Nanobody design against an XRE family transcriptional regulator from Eubacteriaceae

Target: MRKTLIKRMIDEDITNSDLAKTIGVTERTVKNKISGELDFKLSEVLKIRNKHFPKEKIEALFEDFPDKQSDKFNTAHTCS

Starting nanobody, numbered sequentially along the chain: EVQLVESGGGLVQAGGSLRLSCVASGIITPFDFAAWYRQPPGNERDWVATIYDGGTIPADSVKGRFTVSRDNAKNTLYLQMNSLEPEDTATYYCWDQSNRIWGQGTLVTVSS

Co-folded model of the target and the binder:
């Protein structure tokens, strides 16, 4: 779960719907990317930061990897 | 239309426990992205904890003492507060980020 991104979404009043529109996916896909079931593409990371969090550094926003506890295999293929 | 109603506030002695409830009514929307806030008397509203897709993030000041949970079948968000201290005295609000709706608040008073 990407805790830093979630905290910034609360601070800036950004919803899953807002991110879904920004990167051209569904809200469910956004939830799966934030929870760690799916990866963010680099292009998606850049769009989110540039549009919604322009004062934040990408590495700070996305530093928290999904939980390394292996509850699912998809965390093994994240962009790290 | 979604409405949020908090309950479970009251007077409790320091070291005690309390569980707050926040019931969503009107539409079937689980608490996918929601939070608890609190406003101490005469102070700003402060973030307490967040739930996102079943995962939780507490504020440092309540970490290890407060636990957020939800019951999707009852459309209810909970805040379990343990080891309460007088500085936890506040009006507690639930917030649904996806629908941008505040609850009405429930007062928690912790006496020494």
């Amino acid at each position: 779960m990407r805790k830093t991104l979630i905290k910034r979404m609360i601070d800036e009043d950004i919803t899953n719907s807002d991110l879904a529109k920004t990167i051209g996916v569904t809200e469910r896909t956004v939830k799966n990317k934030i929870s760690g079931e799916l990866d963010f593409k680099l292009s998606e990371v850049l769009k989110i930061r540039n549009k919604h969090f322009p004062k934040e550094k990408i590495e700070a926003l996305f530093e928290d990897f999904p939980d390394k506890q292996s509850d699912k295999f998809n965390t093994a293929h994240t962009c790290s | 239309e979604v409405q949020l109603v908090e309950s479970g506030g009251g007077l409790v002695q320091a070291g005690g426990s309390l569980r707050l409830s926040c019931v969503a009514s009107g539409i079937i929307t689980p608490f996918d992205f929601a939070a608890w806030y609190r406003q101490p008397p005469g102070n700003e509203r402060d973030w307490v904890a967040t739930i996102y897709d079943g995962g939780t993030i507490p504020a440092d000041s309540v970490k290890g003492r407060f636990t957020v949970s939800r019951d999707n079948a009852k459309n209810t968000l909970y805040l379990q507060m343990n080891s309460l201290e007088p500085e936890d005295t506040a009006t507690y609000y639930c917030w649904d980020q996806s629908n941008r709706i505040w609850g009405q608040g429930t007062l928690v008073t912790v006496s020494s």

All structures and binding outcomes here were computed, and no measured affinities back them up.

1. Swapping glycine 55 to arginine in CDR2 was predicted to boost binding. Glycine had only grazed the target's Met1, whereas arginine lay against it and formed a salt bridge with the target's Asp71. A long side chain with a charged tip could plausibly supply both contacts. This became the best design so far.

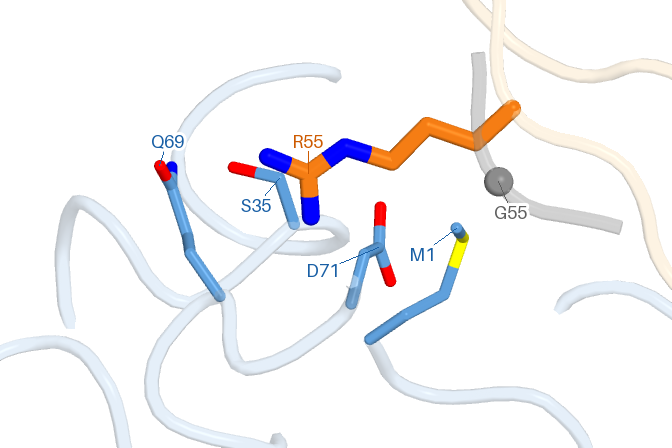
Glycine 55 to arginine near the target's Met1 and Asp71, with the old side chain in gray, the new one in orange and target residues in blue. Only one of the repeated predictions is pictured each time, with dashes for its possible hydrogen bonds; the description keeps to bonds found in a majority of the models.

2. Arginine 55 to lysine, together with isoleucine 57 to threonine, had a negative predicted effect. Lysine kept the contact with the target's Met1 but lost the Asp71 salt bridge. The smaller, more polar Thr57 still met the target's Lys3 but no longer reached Ile6. Either loss could have mattered, and neither swap was kept.

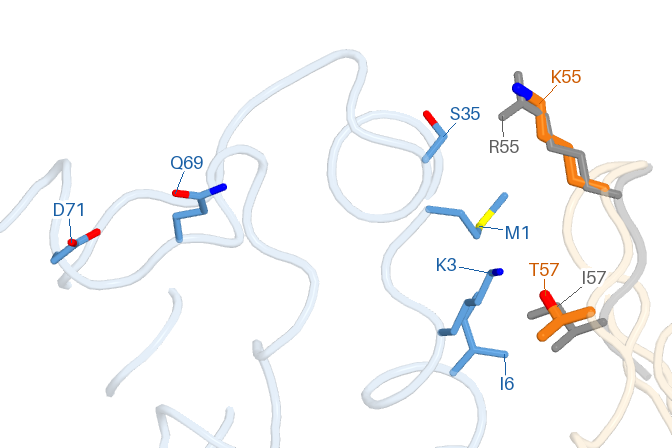
Arginine 55 to lysine and isoleucine 57 to threonine, with the target's Met1, Lys3, Ile6 and Asp71.

3. Tyrosine 52 to histidine, in CDR2, left predicted binding about the same. Histidine gave up the target's Met1 but still touched Ile6, Asn16, Lys31 and Ile34, and it preserved the hydrogen bond to Asn16. A smaller ring with a polar group apparently did much the same job. Tyrosine stayed.

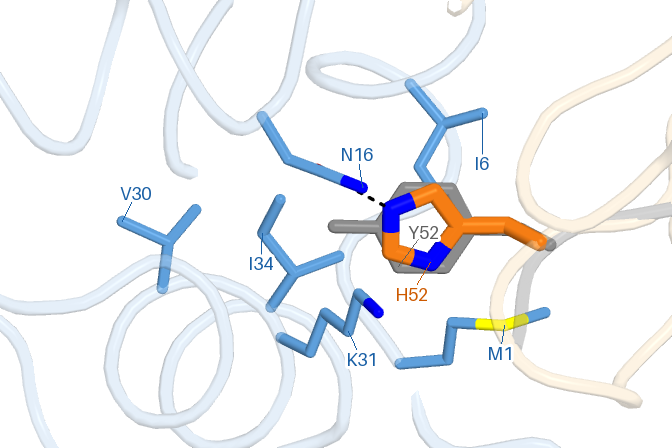
Tyrosine 52 to histidine among the target's Ile6, Asn16, Lys31 and Ile34.

4. Tyrosine 52 to tryptophan was expected to neither help nor hurt. The larger ring also hydrogen-bonded to the target's Asn16 and extended to Ser35, while the binder's Asp53 gained a salt bridge with the target's Lys31. The site seemed to accept aromatic rings of quite different sizes, but the new contacts brought no clear advantage, and the swap was not adopted here.

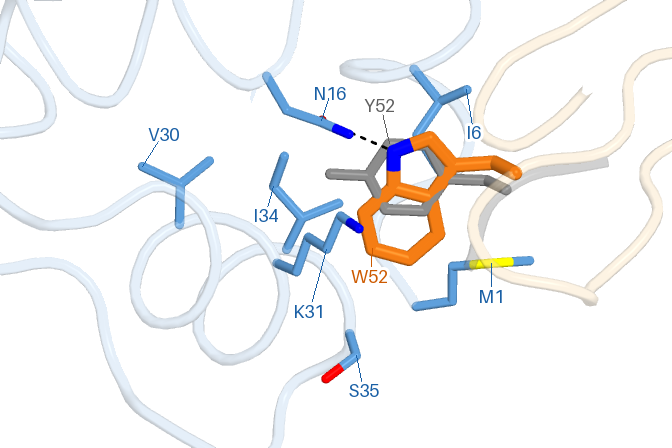
Tyrosine 52 to tryptophan, with the target's Asn16, Lys31, Ile34 and Ser35.

5. For tryptophan 95 to tyrosine, in CDR3, the predicted effect was positive. Tryptophan had hardly reached the target's Asp13, but tyrosine rested against it and made a hydrogen bond, a natural pairing of hydroxyl and carboxylate. Other contacts rearranged too: the binder's Phe33 traded the target's Ile6 for Thr15, Trp47 replaced Tyr37 against the target's Ile10, and Tyr52 left the target's Lys31. The new bond was a likely contributor to the gain, and Tyr95 was carried forward.

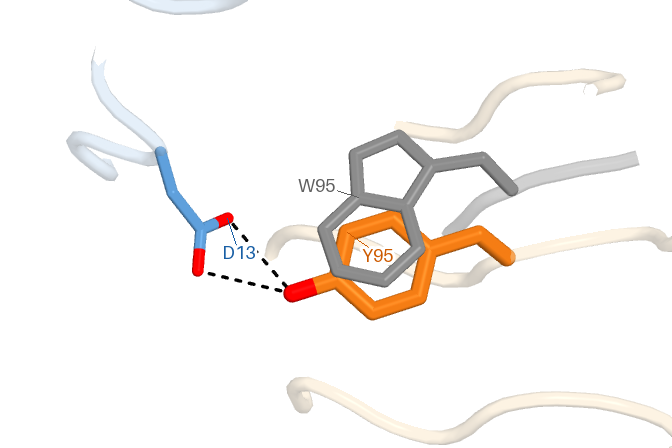
Tryptophan 95 to tyrosine beside the target's Asp13.

6. Combining phenylalanine 33 to threonine in CDR1 with isoleucine 57 to valine was predicted to diminish binding sharply. Phenylalanine had covered the target's Met9, Ile10 and Thr15, while threonine reached only Ile10. Position 57 moved from the target's Ile6 to Lys3, and the whole binder shifted. Lost hydrophobic coverage was a plausible cause, though the two swaps could not be separated. Both were dropped.

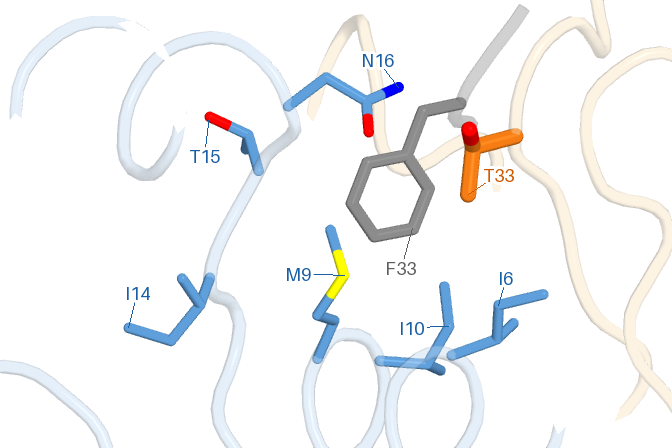
Phenylalanine 33 to threonine, with the target's Met9, Ile10 and Thr15.

7. On its own, phenylalanine 33 to leucine was expected to hurt badly. Leucine held on to the target's Met9 and Ile10 but missed Thr15. Although some contacts appeared elsewhere, the binder's Trp47 came away from Ile10 and its Tyr95 stopped resting against Asp13. Hydrophobicity alone was apparently not enough, and the broad, flat ring may have helped seat the rest of the interface. Phe33 remained.

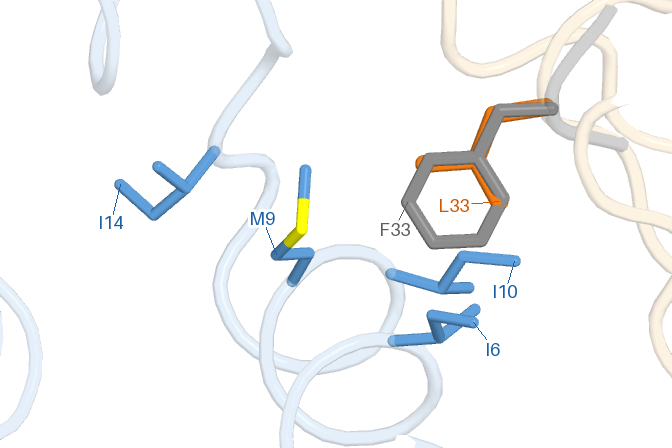
Phenylalanine 33 to leucine near the target's Met9 and Ile10, with the old binder laid onto the new pose.

8. Serine 98 to asparagine, in CDR3, had a negative predicted effect. Serine had just brushed the target's Thr15. Asparagine added a hydrogen bond to the backbone of the target's Asn16, but the binder's Phe33 lost touch with Thr15. The larger side chain may have been awkward to accommodate despite its new bond, and serine was retained.

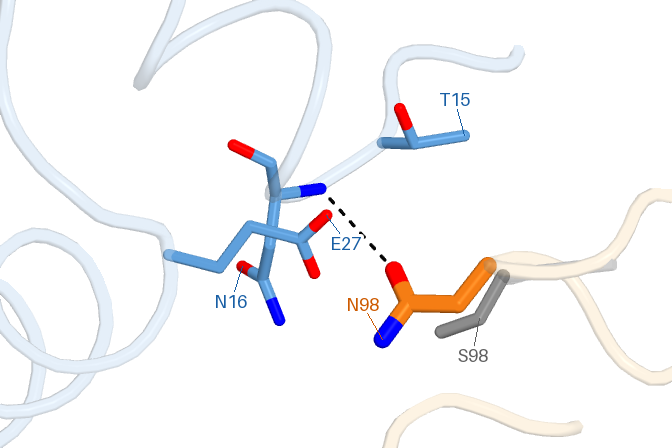
Serine 98 to asparagine near the target's Thr15 and Asn16.

9. Tyrosine 52 to arginine was predicted to diminish binding greatly. Tyrosine had sat against the target's Ile6, Asn16 and Ile34, but with arginine the binder could not be placed reliably, so no new contacts could be read. Unlike the aromatic rings tolerated earlier, a flexible, positive side chain probably suited neither the isoleucines nor the nearby Lys31 of the target. It was discarded.

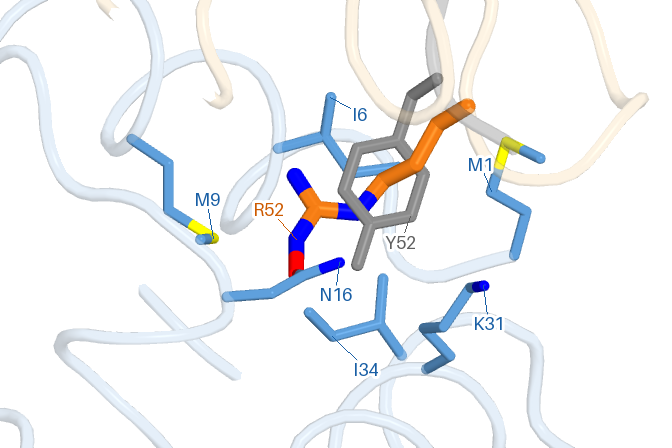
Tyrosine 52 to arginine, with the target's Ile6, Asn16, Lys31 and Ile34.

10. Isoleucine 28 to threonine, in CDR1, made no real difference to predicted binding. Neither residue had a lasting contact with the target. The binder's Phe33 again lost the target's Thr15, which suggested that this loss alone did not explain the setbacks in trials 7 and 8. The best design so far stayed as it was.

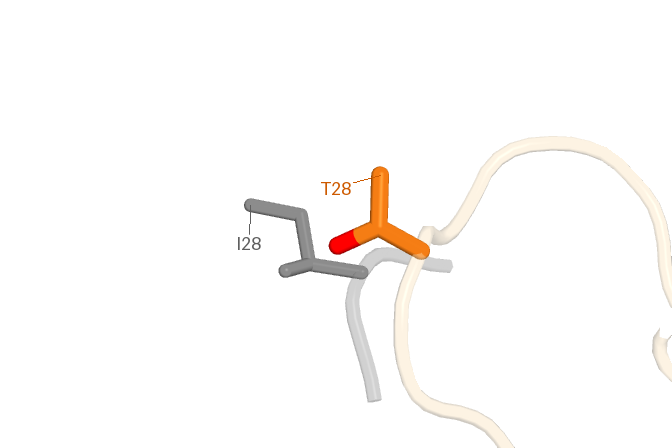
Isoleucine 28 to threonine, with no target residue close enough to be drawn.

11. Threonine 50 to isoleucine and tyrosine 52 to tryptophan, both in CDR2, were together expected to help. Ile50 kept threonine's contact with the target's Ile10 and added Lys7, whose long aliphatic stem suits a nonpolar neighbor. Trp52 kept the Asn16 hydrogen bond and added the target's Met1, Lys31 and Ser35. The pose moved, bringing the binder's Phe33 onto Ile6 and its Ile57 onto Met1, but also putting its Asp32 near the target's like-charged Glu27. Tryptophan had been neutral in an earlier background and Ile50 was never tried alone, so the credit belonged to the pair. Both swaps were kept.

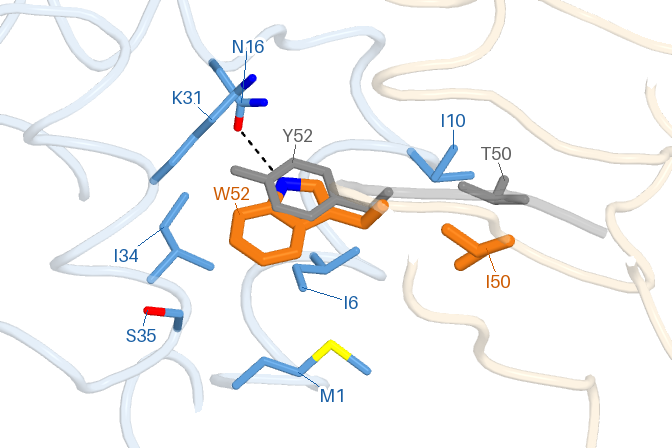
Tyrosine 52 to tryptophan and threonine 50 to isoleucine, with the target's Ile6, Ile10, Asn16, Lys31 and Ile34.

12. The predicted effect of isoleucine 57 to alanine with tyrosine 95 to leucine was strongly negative. Alanine kept the target's Lys3 but lost Met1 and Ile6. Leucine, lacking a hydroxyl, could not hydrogen-bond to the target's Asp13 and only skimmed Ile10. The binder's Gln97 picked up a bond to Asp13, evidently without making up the difference. Either swap could have been responsible, and neither was retained.

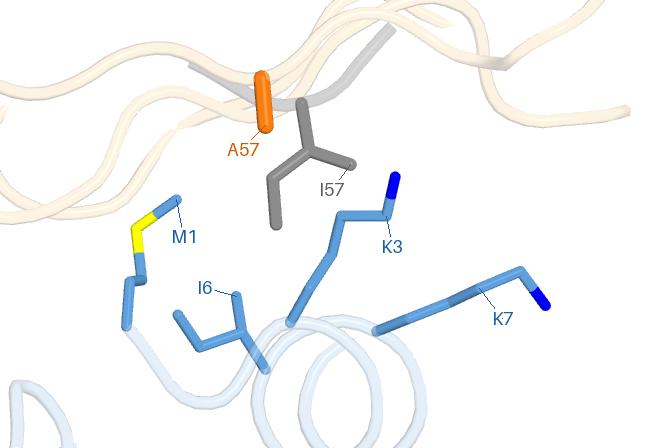
Isoleucine 57 to alanine, with the target's Met1, Lys3 and Ile6.

13. Serine 98 to leucine was expected to hurt a great deal. Both residues made only a glancing contact with the target's Thr15, so the contacts did not explain the drop. Taken with the asparagine result, it hinted that this position preferred a small side chain. Serine stayed.

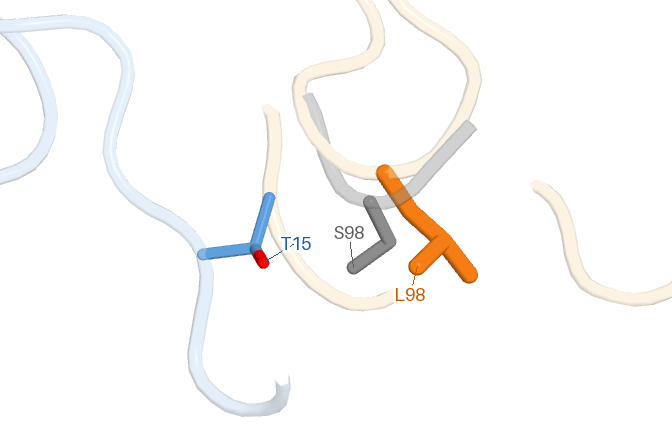
Serine 98 to leucine beside the target's Thr15.

14. With glutamine 97 to threonine, in CDR3, predicted binding was essentially unchanged. Glutamine had hydrogen-bonded to the backbone of the target's Met9 and Ile14 and leaned on Ile10 and Asp13, whereas the shorter threonine only brushed that region. The salt bridge from the binder's Asp53 to the target's Lys31 also disappeared. The contacts gave no clear reason why these losses cost so little, and glutamine was kept.

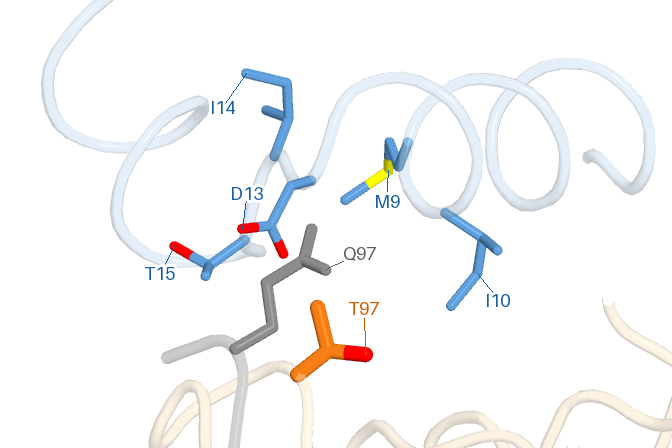
Glutamine 97 to threonine, with the target's Met9, Ile10, Asp13 and Ile14.

15. Arginine 55 to glutamine had a roughly neutral predicted effect. In the best design so far, arginine no longer bridged to the target's Asp71 and simply lay against Met1, as glutamine also did. A long side chain therefore seemed sufficient in this pose, even without a charge. Arginine remained.

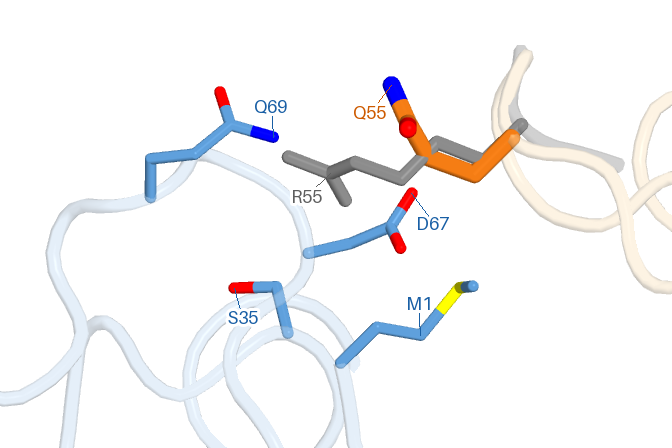
Arginine 55 to glutamine near the target's Met1.

16. Aspartate 53 to threonine, in CDR2, was predicted to diminish binding severely. Aspartate had touched the target's Lys31 and formed a salt bridge with it, while the threonine variant gave no dependable model of the complex. Removing the negative charge may have contributed. However, that bridge had vanished harmlessly in trial 14, so a branched side chain might also have disturbed the loop. The swap was rejected.

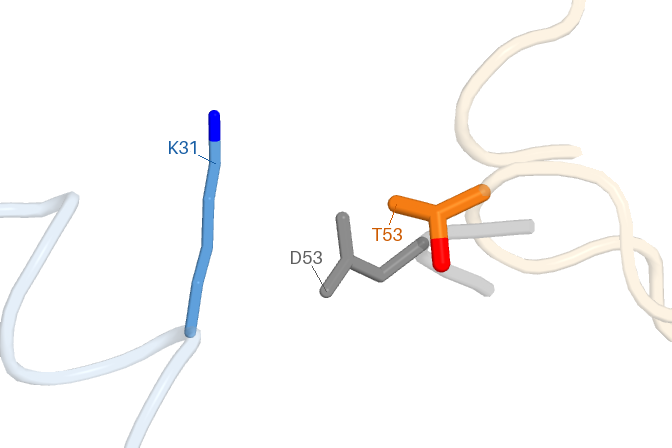
Aspartate 53 to threonine beside the target's Lys31.

The best design overall came from trial 11 and carried threonine 50 to isoleucine, tyrosine 52 to tryptophan, glycine 55 to arginine and tryptophan 95 to tyrosine. It was predicted to bind far better than the starting nanobody, with a confidently modelled interface.

Final sequence: EVQLVESGGGLVQAGGSLRLSCVASGIITPFDFAAWYRQPPGNERDWVAIIWDGRTIPADSVKGRFTVSRDNAKNTLYLQMNSLEPEDTATYYCYDQSNRIWGQGTLVTVSS

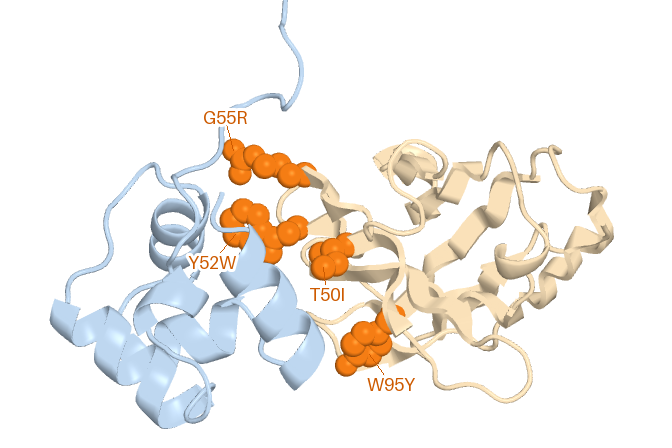
The whole final complex, with the target in pale blue, the binder in pale orange and side chains that differ from the start as orange spheres.

Overall, the predictions favored broad nonpolar coverage of the target's helix from Lys3 to Ile10, provided by the binder's Phe33, Trp47, Ile50 and Ile57. They also favored an aromatic residue at 52 able to hydrogen-bond to the target's Asn16, and a long side chain at 55 against Met1. Around that core, the target's Lys31 paired with the binder's Asp32 and Asp53, its Asp13 accepted a hydrogen bond from Tyr95, and its Asp13 and Asp18 formed salt bridges with Arg100, although positions 32 and 100 were never varied. Positions 28 and 97 tolerated threonine. The changes to avoid, by these predictions, were replacing the ring at 33, putting arginine at 52 or threonine at 53, and enlarging Ser98. Shrinking Ile57 also looked unfavorable, though it was only ever tried alongside another swap.